# Reading the interface of a minibinder for UPF0250 protein DCR65_05645

The target is UPF0250 protein DCR65_05645 from Gammaproteobacteria, possibly just one domain of it, and the binder has 63 residues.

Target sequence: MRRRHRPVAELPRIEFPCADYPIKVIGHNVEDFRVRVLTIVRVHAPEVTEMSVSVRDSRQGAFSSVRISIVATGEEQLRALHAALLAEPAVKLVL

Starting design: MNFLELRSFYMRNEKSFIEEKIEKILEEEGRRRGTSPRREREIFEDLMEDFEEFFIEFFRRRQ

The predicted pose of the binder on its target:
Amino acid sequence: MRRRHRPVAELPRIEFPCADYPIKVIGHNVEDFRVRVLTIVRVHAPEVTEMSVSVRDSRQGAFSSVRISIVATGEEQLRALHAALLAEPAVKLVL
Amino acid sequence: MNFLELRSFYMRNEKSFIEEKIEKILEEEGRRRGTSPRREREIFEDLMEDFEEFFIEFFRRRQ
Repeated sequence: MRRRHRPVAELPRIEFPCADYPIKVIGHNVEDFRVRVLTIVRVHAPEVTEMSVSVRDSRQGAFSSVRISIVATGEEQLRALHAALLAEPAVKLVL
Repeated sequence: MNFLELRSFYMRNEKSFIEEKIEKILEEEGRRRGTSPRREREIFEDLMEDFEEFFIEFFRRRQ
């Protein structure tokens, strides 16, 4: 059995506050998915606007991918946002 | 696994964790909809491309 060696890349550091911090949310392609995601994001990052939101559907429309830029103020904010998004039944993955 | 750890794994070019999550999601959806292996692979490729574009944009903005 052959092993592959993987290189280790350097990680960028995130400084807070971070303007235009992008997040990605993947979930079921339900009609109001974008609205559900944006509603949750606004609780944690009220500066977010509809203009920062972009949506992409997978082929055959099985999944929807929402990209939103926020002002990230710290790790606690991001942790709370991540948990709130994953609590939404339609949401499957948050980056 | 928290949000920052997931980003760290991807930034280190360790895609296997993201791939496993996507494969699990597609496996569950395929069971519900009866999706063919070919359709599942196409959806997988779309989602992986989307993630790659997302992280390329993230790196560009941090330079």

The starting binder has a short strand and three helices. Its N-terminal segment lies near target I14, Y21 and L95, while helix 2 rests on target F63, K92 and L93. Helix 3 crosses the target's sheet, presenting acidic side chains to target K24, R56 and R59, and phenylalanines to target P22 and L95.

All structures and outcomes here come from computation, and none has been measured in the laboratory. Each step mutates the binder and compares it with the current lead, the best design so far.

## The rim and the sheet face

Step 1. Could N13->Q, E14->D and R32->K boost predicted binding? Loop residues N13 and E14 graze target R6, and R32 in helix 2 grazes target H28.

Result: No, binding likely stays level, and the starting design remains the lead. None of the new residues makes steady contact, which suggests peripheral positions. Binder E29 gains contact with target H28 and K92, and binder I43 with target A62, to no clear benefit.

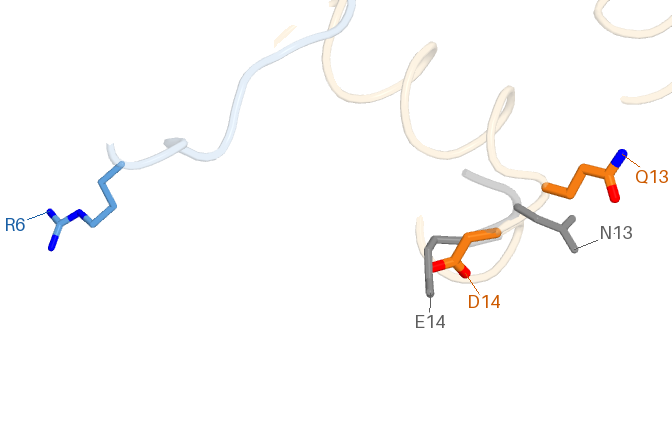
E14->D and N13->Q near target R6, with old side chains gray, new ones orange and target residues blue. Dashes in these pictures mark polar contacts in a single prediction; the discussion ignores those that don't recur across predictions.

Step 2. Up, down or flat: predicted binding after K21->Y, D46->Q and F55->M? K21 in helix 2 rests on target L93. In helix 3, F55 meets target L95, while D46 lies against target S58 and R59, bonding to the arginine's backbone and pairing with its charge.

Result: Down, so the lead stays. The variant cannot be placed reliably on the target. Losing the D46 charge is a plausible cause, though the other mutations may contribute.

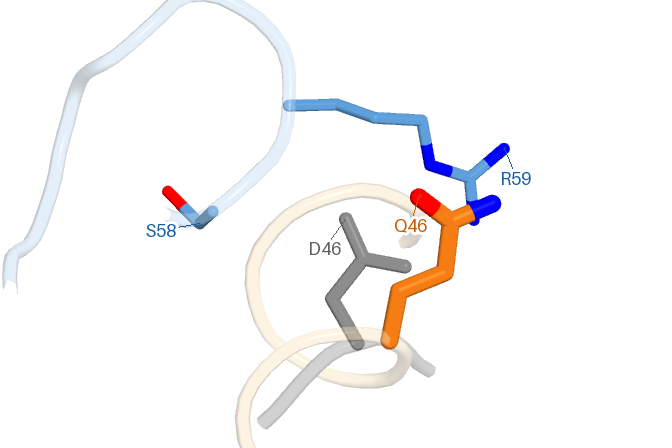
D46->Q by target S58 and R59, with the variant overlaid on the earlier pose.

Step 3. How is the L26->K, I43->S variant predicted to fare against the current lead? L26 in helix 2 and I43 in helix 3 both lean on target F63.

Result: It fares worse and is dropped. No dependable pose emerges. A charged lysine and a small polar serine probably make poor cover for an aromatic ring.

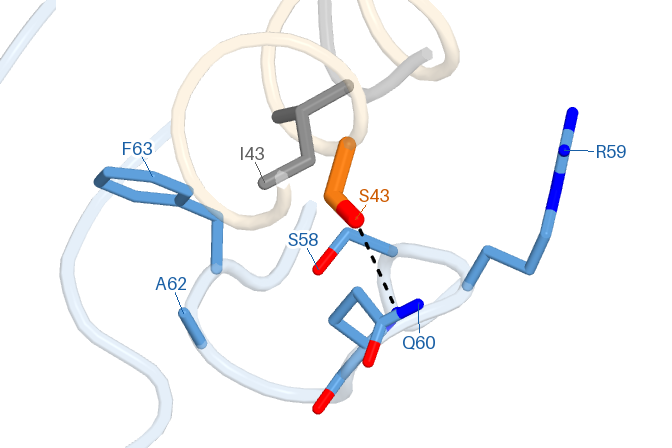
I43->S beside target R59, Q60, A62 and F63.

Step 4. Do N13->G and D50->Y improve predicted binding over the current lead? N13 brushes target R6. D50, midway along helix 3, forms salt bridges with target K24 and R56 and a hydrogen bond with target S65.

Result: No, predicted binding declines, and the lead is unchanged. The pose becomes uncertain. A bulky, neutral tyrosine probably suits this basic site poorly, although glycine could also loosen the loop.

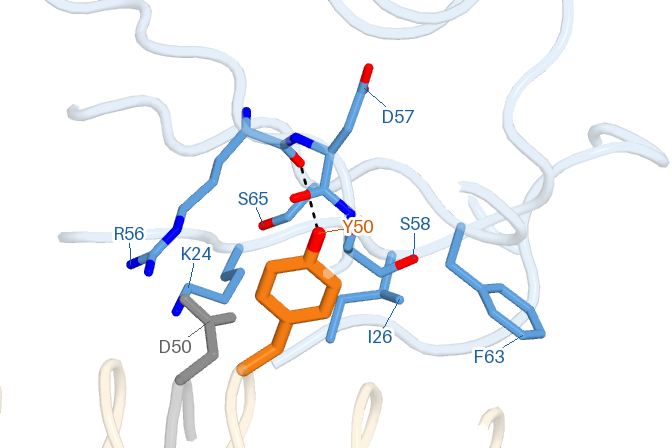
D50->Y among target K24, I26, R56, F63 and S65.

## The end and middle of helix 3

Step 5. Good or bad for predicted binding: E57->D, R61->L and R62->F? E57 grazes target R67. R61 hydrogen-bonds to the target D20 backbone but sits near the like charge of target R67. R62 skims target R13, I14, E15 and C18.

Result: Good, and all three mutations enter the new lead. L61 settles on target P22 and F62 on target P12 and I14, while D57 has no steady partner. The group probably helps by covering nonpolar surface and easing charge repulsion.

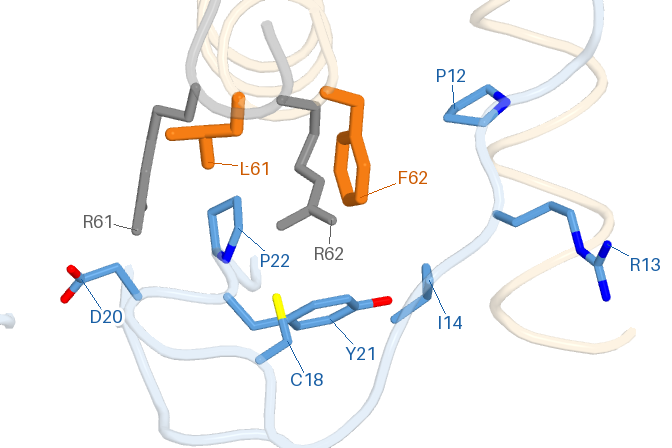
R61->L and R62->F near target P12, I14, D20 and P22.

Step 6. Do D50->N and L61->F compromise predicted binding? D50 engages target K24, R56 and S65, and L61 covers target P22.

Result: Yes, severely, so the lead stands. No credible pose is found. Asparagine keeps roughly the shape of aspartate but cannot form its salt bridges, and the larger F61 might also fit badly.

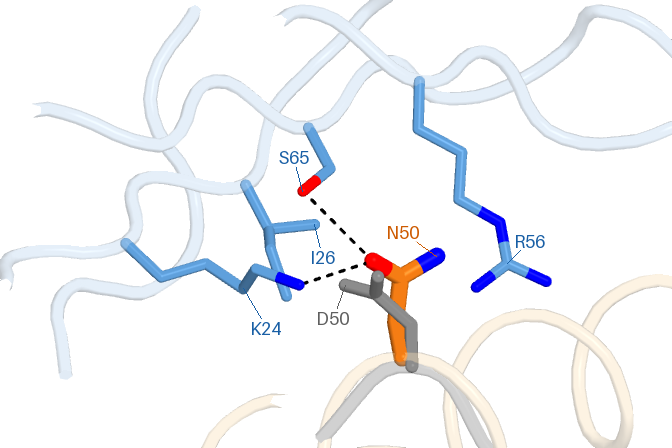
D50->N amid target K24, I26, R56 and S65.

Step 7. Could I43->V and D50->N strengthen predicted binding? I43 now lies against target Q60, G61 and F63, and D50 pairs with target K24 and R56.

Result: No, binding likely falls steeply, and the variant is discarded. Its placement is again unresolved. Steps 6 and 7 share D50->N, which points to the negative charge as important, although that mutation is never tested alone.

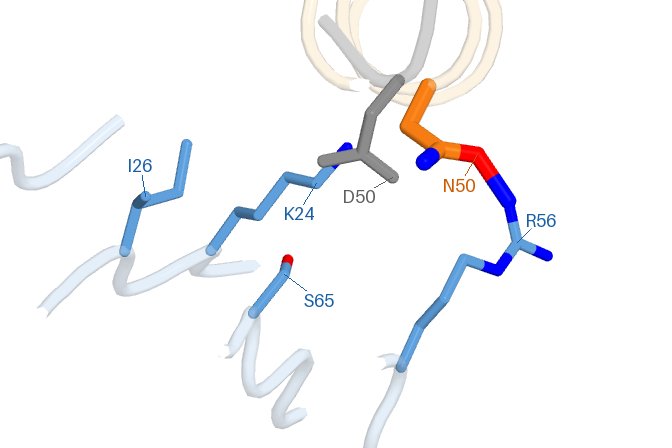
D50->N facing target K24, R56 and S65, with target I26 nearby.

## Helix 2 and the following loop

Step 8. Is predicted binding up, down or flat after K21->E and R33->F? In the current lead, K21 only grazes target L93, and R33 only grazes target A62.

Result: Flat, so neither is kept. E21 still brushes target L93, F33 makes no lasting contact, and a few contacts elsewhere rearrange. These positions seem too lightly engaged for the changes to matter much.

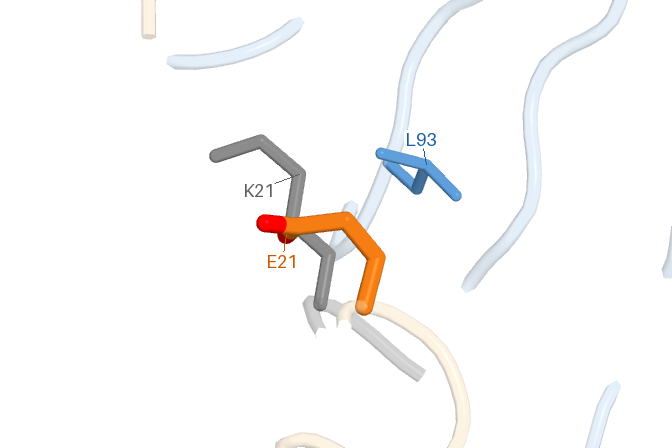
K21->E next to target L93.

Step 9. How does the E20->R, T35->R variant compare with the current lead in the model? Neither E20 in helix 2 nor T35 in the loop touches the target steadily.

Result: It fares better and becomes the lead. Neither arginine makes steady contact either. Binder E42 gains a hydrogen bond to target Q60, and binder M11 leaves target P12, but the contacts do not clearly explain the gain.

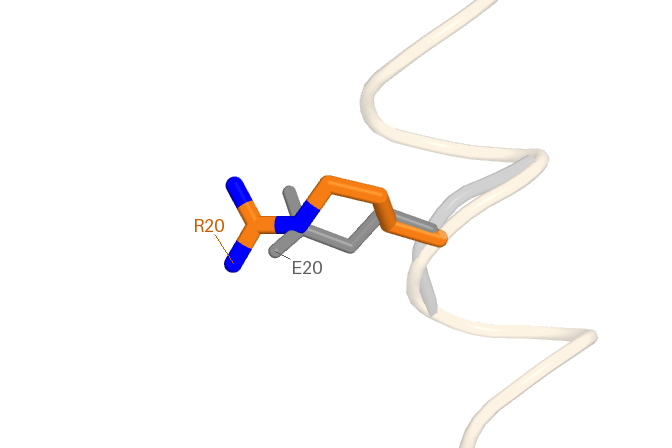
E20->R, with no target residue close enough to be drawn.

## Helix 3 and the N-terminal half

Step 10. Is the version with E53->K and F62->H expected to bind better than the current lead? E53 forms a salt bridge with target R56, and F62 now rests on target R13 and I14.

Result: No, expected binding declines, and the lead holds. K53 has no steady partner, H62 meets target P12 instead, and binder E42 and E45 lose contacts with target R59. Both the charge reversal beside an arginine and the more polar ring could be responsible.

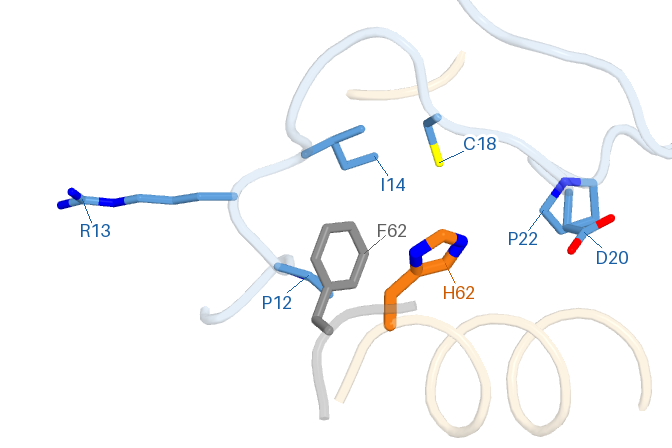
F62->H near target P12, R13, I14 and P22.

Step 11. Are F9->W, F17->E and F55->Y good or bad for predicted binding? F9 in helix 1 and F17 in helix 2 lack steady target contacts, while F55 sits on target L95.

Result: Neither, and the lead stays. The pose shifts, W9 reaches target A9, Y55 keeps target L95, and E17 stays clear. Binder I25 gains target L93, while binder F3 and L6 lose target L78 and L95 respectively, so gains and losses may cancel.

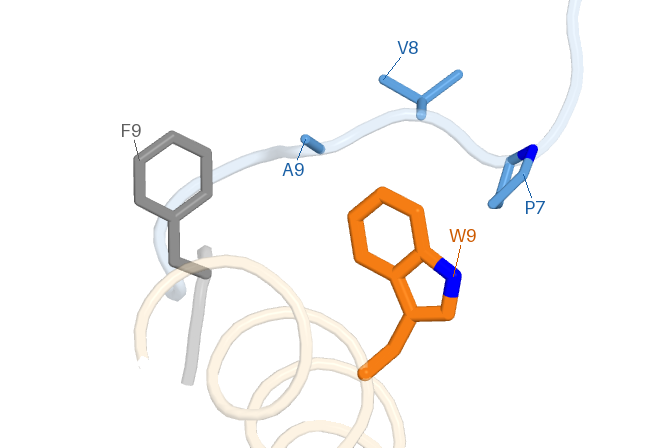
F9->W by target P7, V8 and A9, with the old binder overlaid on the new pose.

Step 12. Do D46->N and F62->H weaken predicted binding? D46 touches target S58 and holds target R59 by both backbone and side chain. F62 covers target R13 and I14.

Result: Yes, so both are dropped. N46 keeps only the backbone hydrogen bond, and binder E42 and E45 also lose bonds to target R59. H62 touches target P12 and I14. The missing charge is a reasonable suspect, but step 10 also carries H62 and also loosens the hold on target R59.

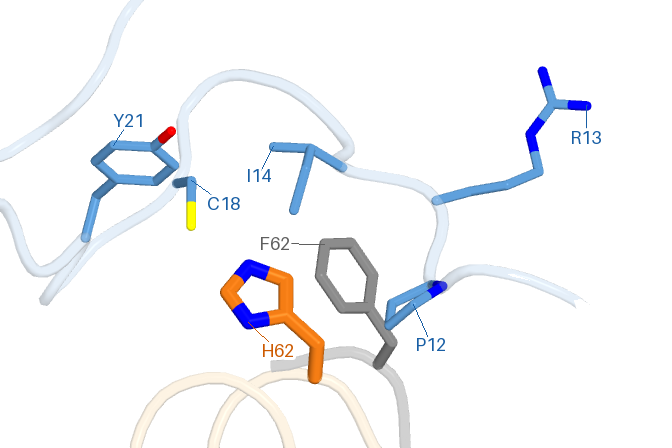
F62->H alongside target P12, R13, I14, C18 and Y21.

Step 13. Could D46->Q and F54->P boost predicted binding? D46 grips target R59, and F54 spreads over target P22, I23, K24 and L95.

Result: No, binding likely drops sharply, and the lead is retained. No trustworthy pose remains. Proline removes a broad aromatic contact and probably disrupts helix 3, on top of the charge lost at position 46.

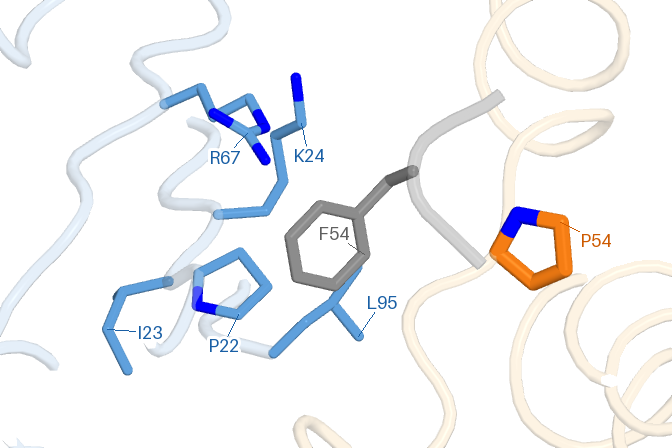
F54->P by target P22, I23, K24, R67 and L95, with the variant overlaid on the earlier pose.

Step 14. Up, down or flat: modelled binding after R7->F and E42->Y? R7 in helix 1 now just brushes target L11 and I14. E42 lies against target R59 and hydrogen-bonds to it and to target Q60.

Result: Down, leaving the lead in place. Y42 still leans on target R59 but loses the hydrogen bonds, F7 finds no steady partner, and binder F3 leaves target L78. Packing alone may not replace polar bonds to this target loop.

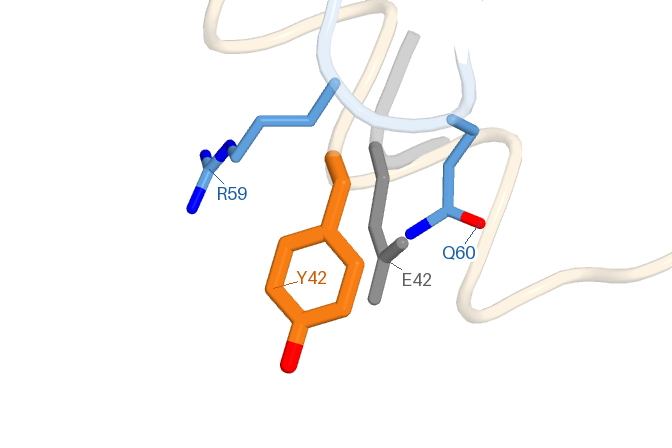
E42->Y beside target R59 and Q60.

Step 15. How is the E45->D, E53->D variant expected to fare against the current lead? E45 forms a salt bridge with target R59, and E53 with target R56.

Result: About equally, so it is not adopted. D53 keeps its salt bridge, while D45 only grazes target R59. Length seems flexible at position 53, and the bridge from position 45 may be dispensable.

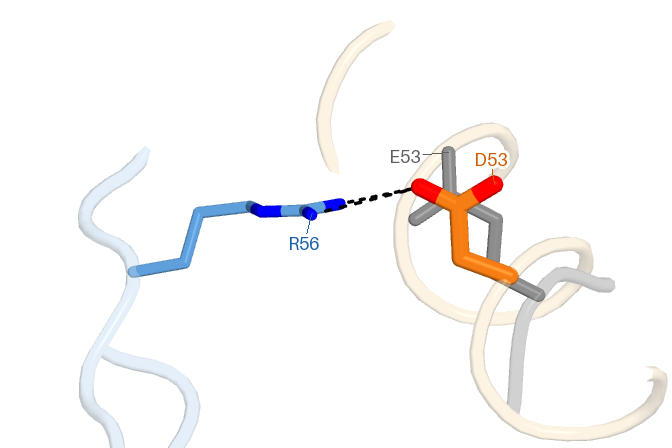
E53->D opposite target R56.

## Around target F63 and L95

Step 16. Do I25->M and F55->Y improve on the current lead's predicted binding? I25 in helix 2 rests on target F63 and K92, and F55 on target L95.

Result: Yes, and both are carried forward. M25 keeps the same partners, while Y55 has no steady contact. Binder L47 moves from target I26 to F63, and binder L6 leaves target L95. Flexible methionine may fit better here, but neither mutation is isolated.

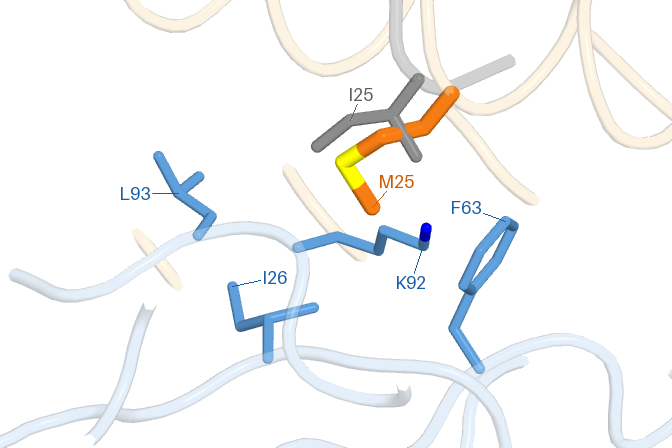
I25->M among target I26, F63, K92 and L93.

Step 17. Good or bad for modelled binding: N2->Y and F51->W? N2 hydrogen-bonds to target E75, and F51 in helix 3 sits on target L95.

Result: Bad, so the lead is kept. Y2 loses the hydrogen bond, while W51 still meets target L95. Binder M25 and L26 gain target I26 and F63 respectively. The lost bond or the extra bulk of tryptophan may outweigh those additions.

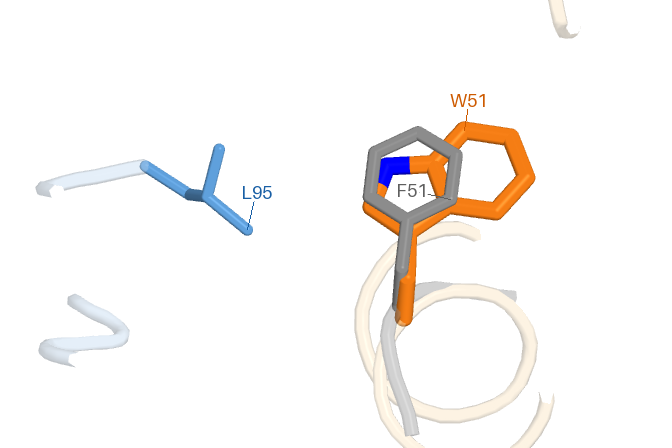
F51->W against target L95.

Step 18. Do F17->E and L26->V compromise predicted binding? F17 has no steady target contact, and L26 now only skims target F63.

Result: No, they improve it and join the lead. Neither new residue touches the target steadily, so the effect is probably indirect. Binder E29 gains target A62, binder F54 gains target R67, and binder F62 trades target P12 for P22.

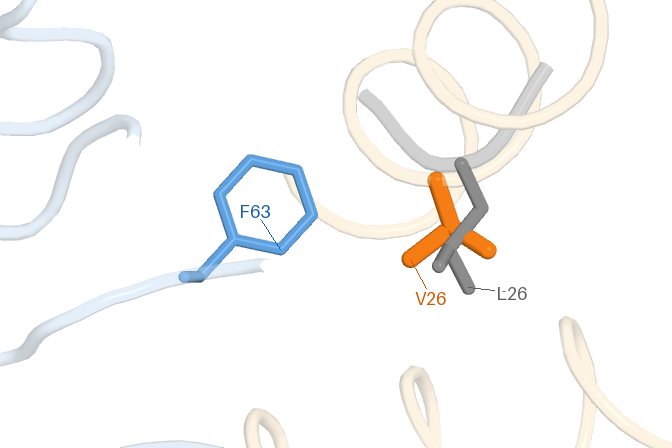
L26->V near target F63.

## The whole interface

The best design overall comes from step 18 and is predicted to bind far better than the start, with a confidently modelled interface. It carries F17->E, E20->R, I25->M, L26->V, T35->R, F55->Y, E57->D, R61->L and R62->F.

Final design: MNFLELRSFYMRNEKSEIERKIEKMVEEEGRRRGRSPRREREIFEDLMEDFEEFYIDFFRLFQ

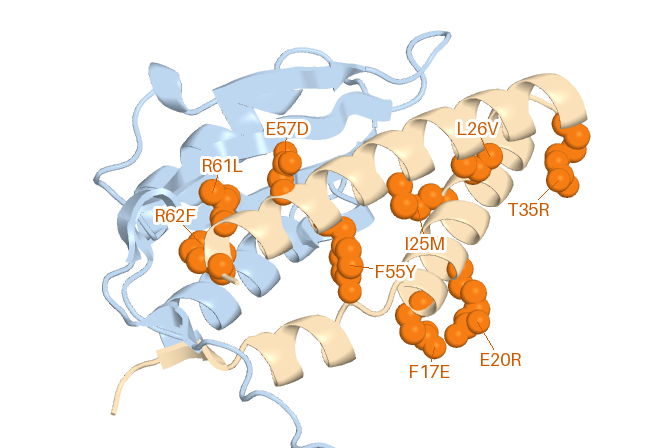
The final complex, with the target pale blue, the binder pale orange and side chains that differ from the start as orange spheres.

The predictions favor an acidic stripe along helix 3: binder D50 against target K24, R56 and S65, binder D46 against target R59, and either acid at position 53 against target R56. Binder E42 adds hydrogen bonds to target R59 and Q60, and binder D57 pairs with target R67.

Around that stripe, they favor nonpolar side chains. Binder F54, F58, L61 and F62 cover the patch around target P22, binder M25, I43 and L47 surround target F63, and binder F51 meets target L95. At the N-terminus, binder N2 and L4 form backbone hydrogen bonds with target F16 and I14.

Since mutations always come in groups, individual verdicts remain inferences. Still, the predictions argue against neutralizing binder position 46 or 50, reversing the charge at 53, putting proline at 54, or placing polar residues at 43 or 62.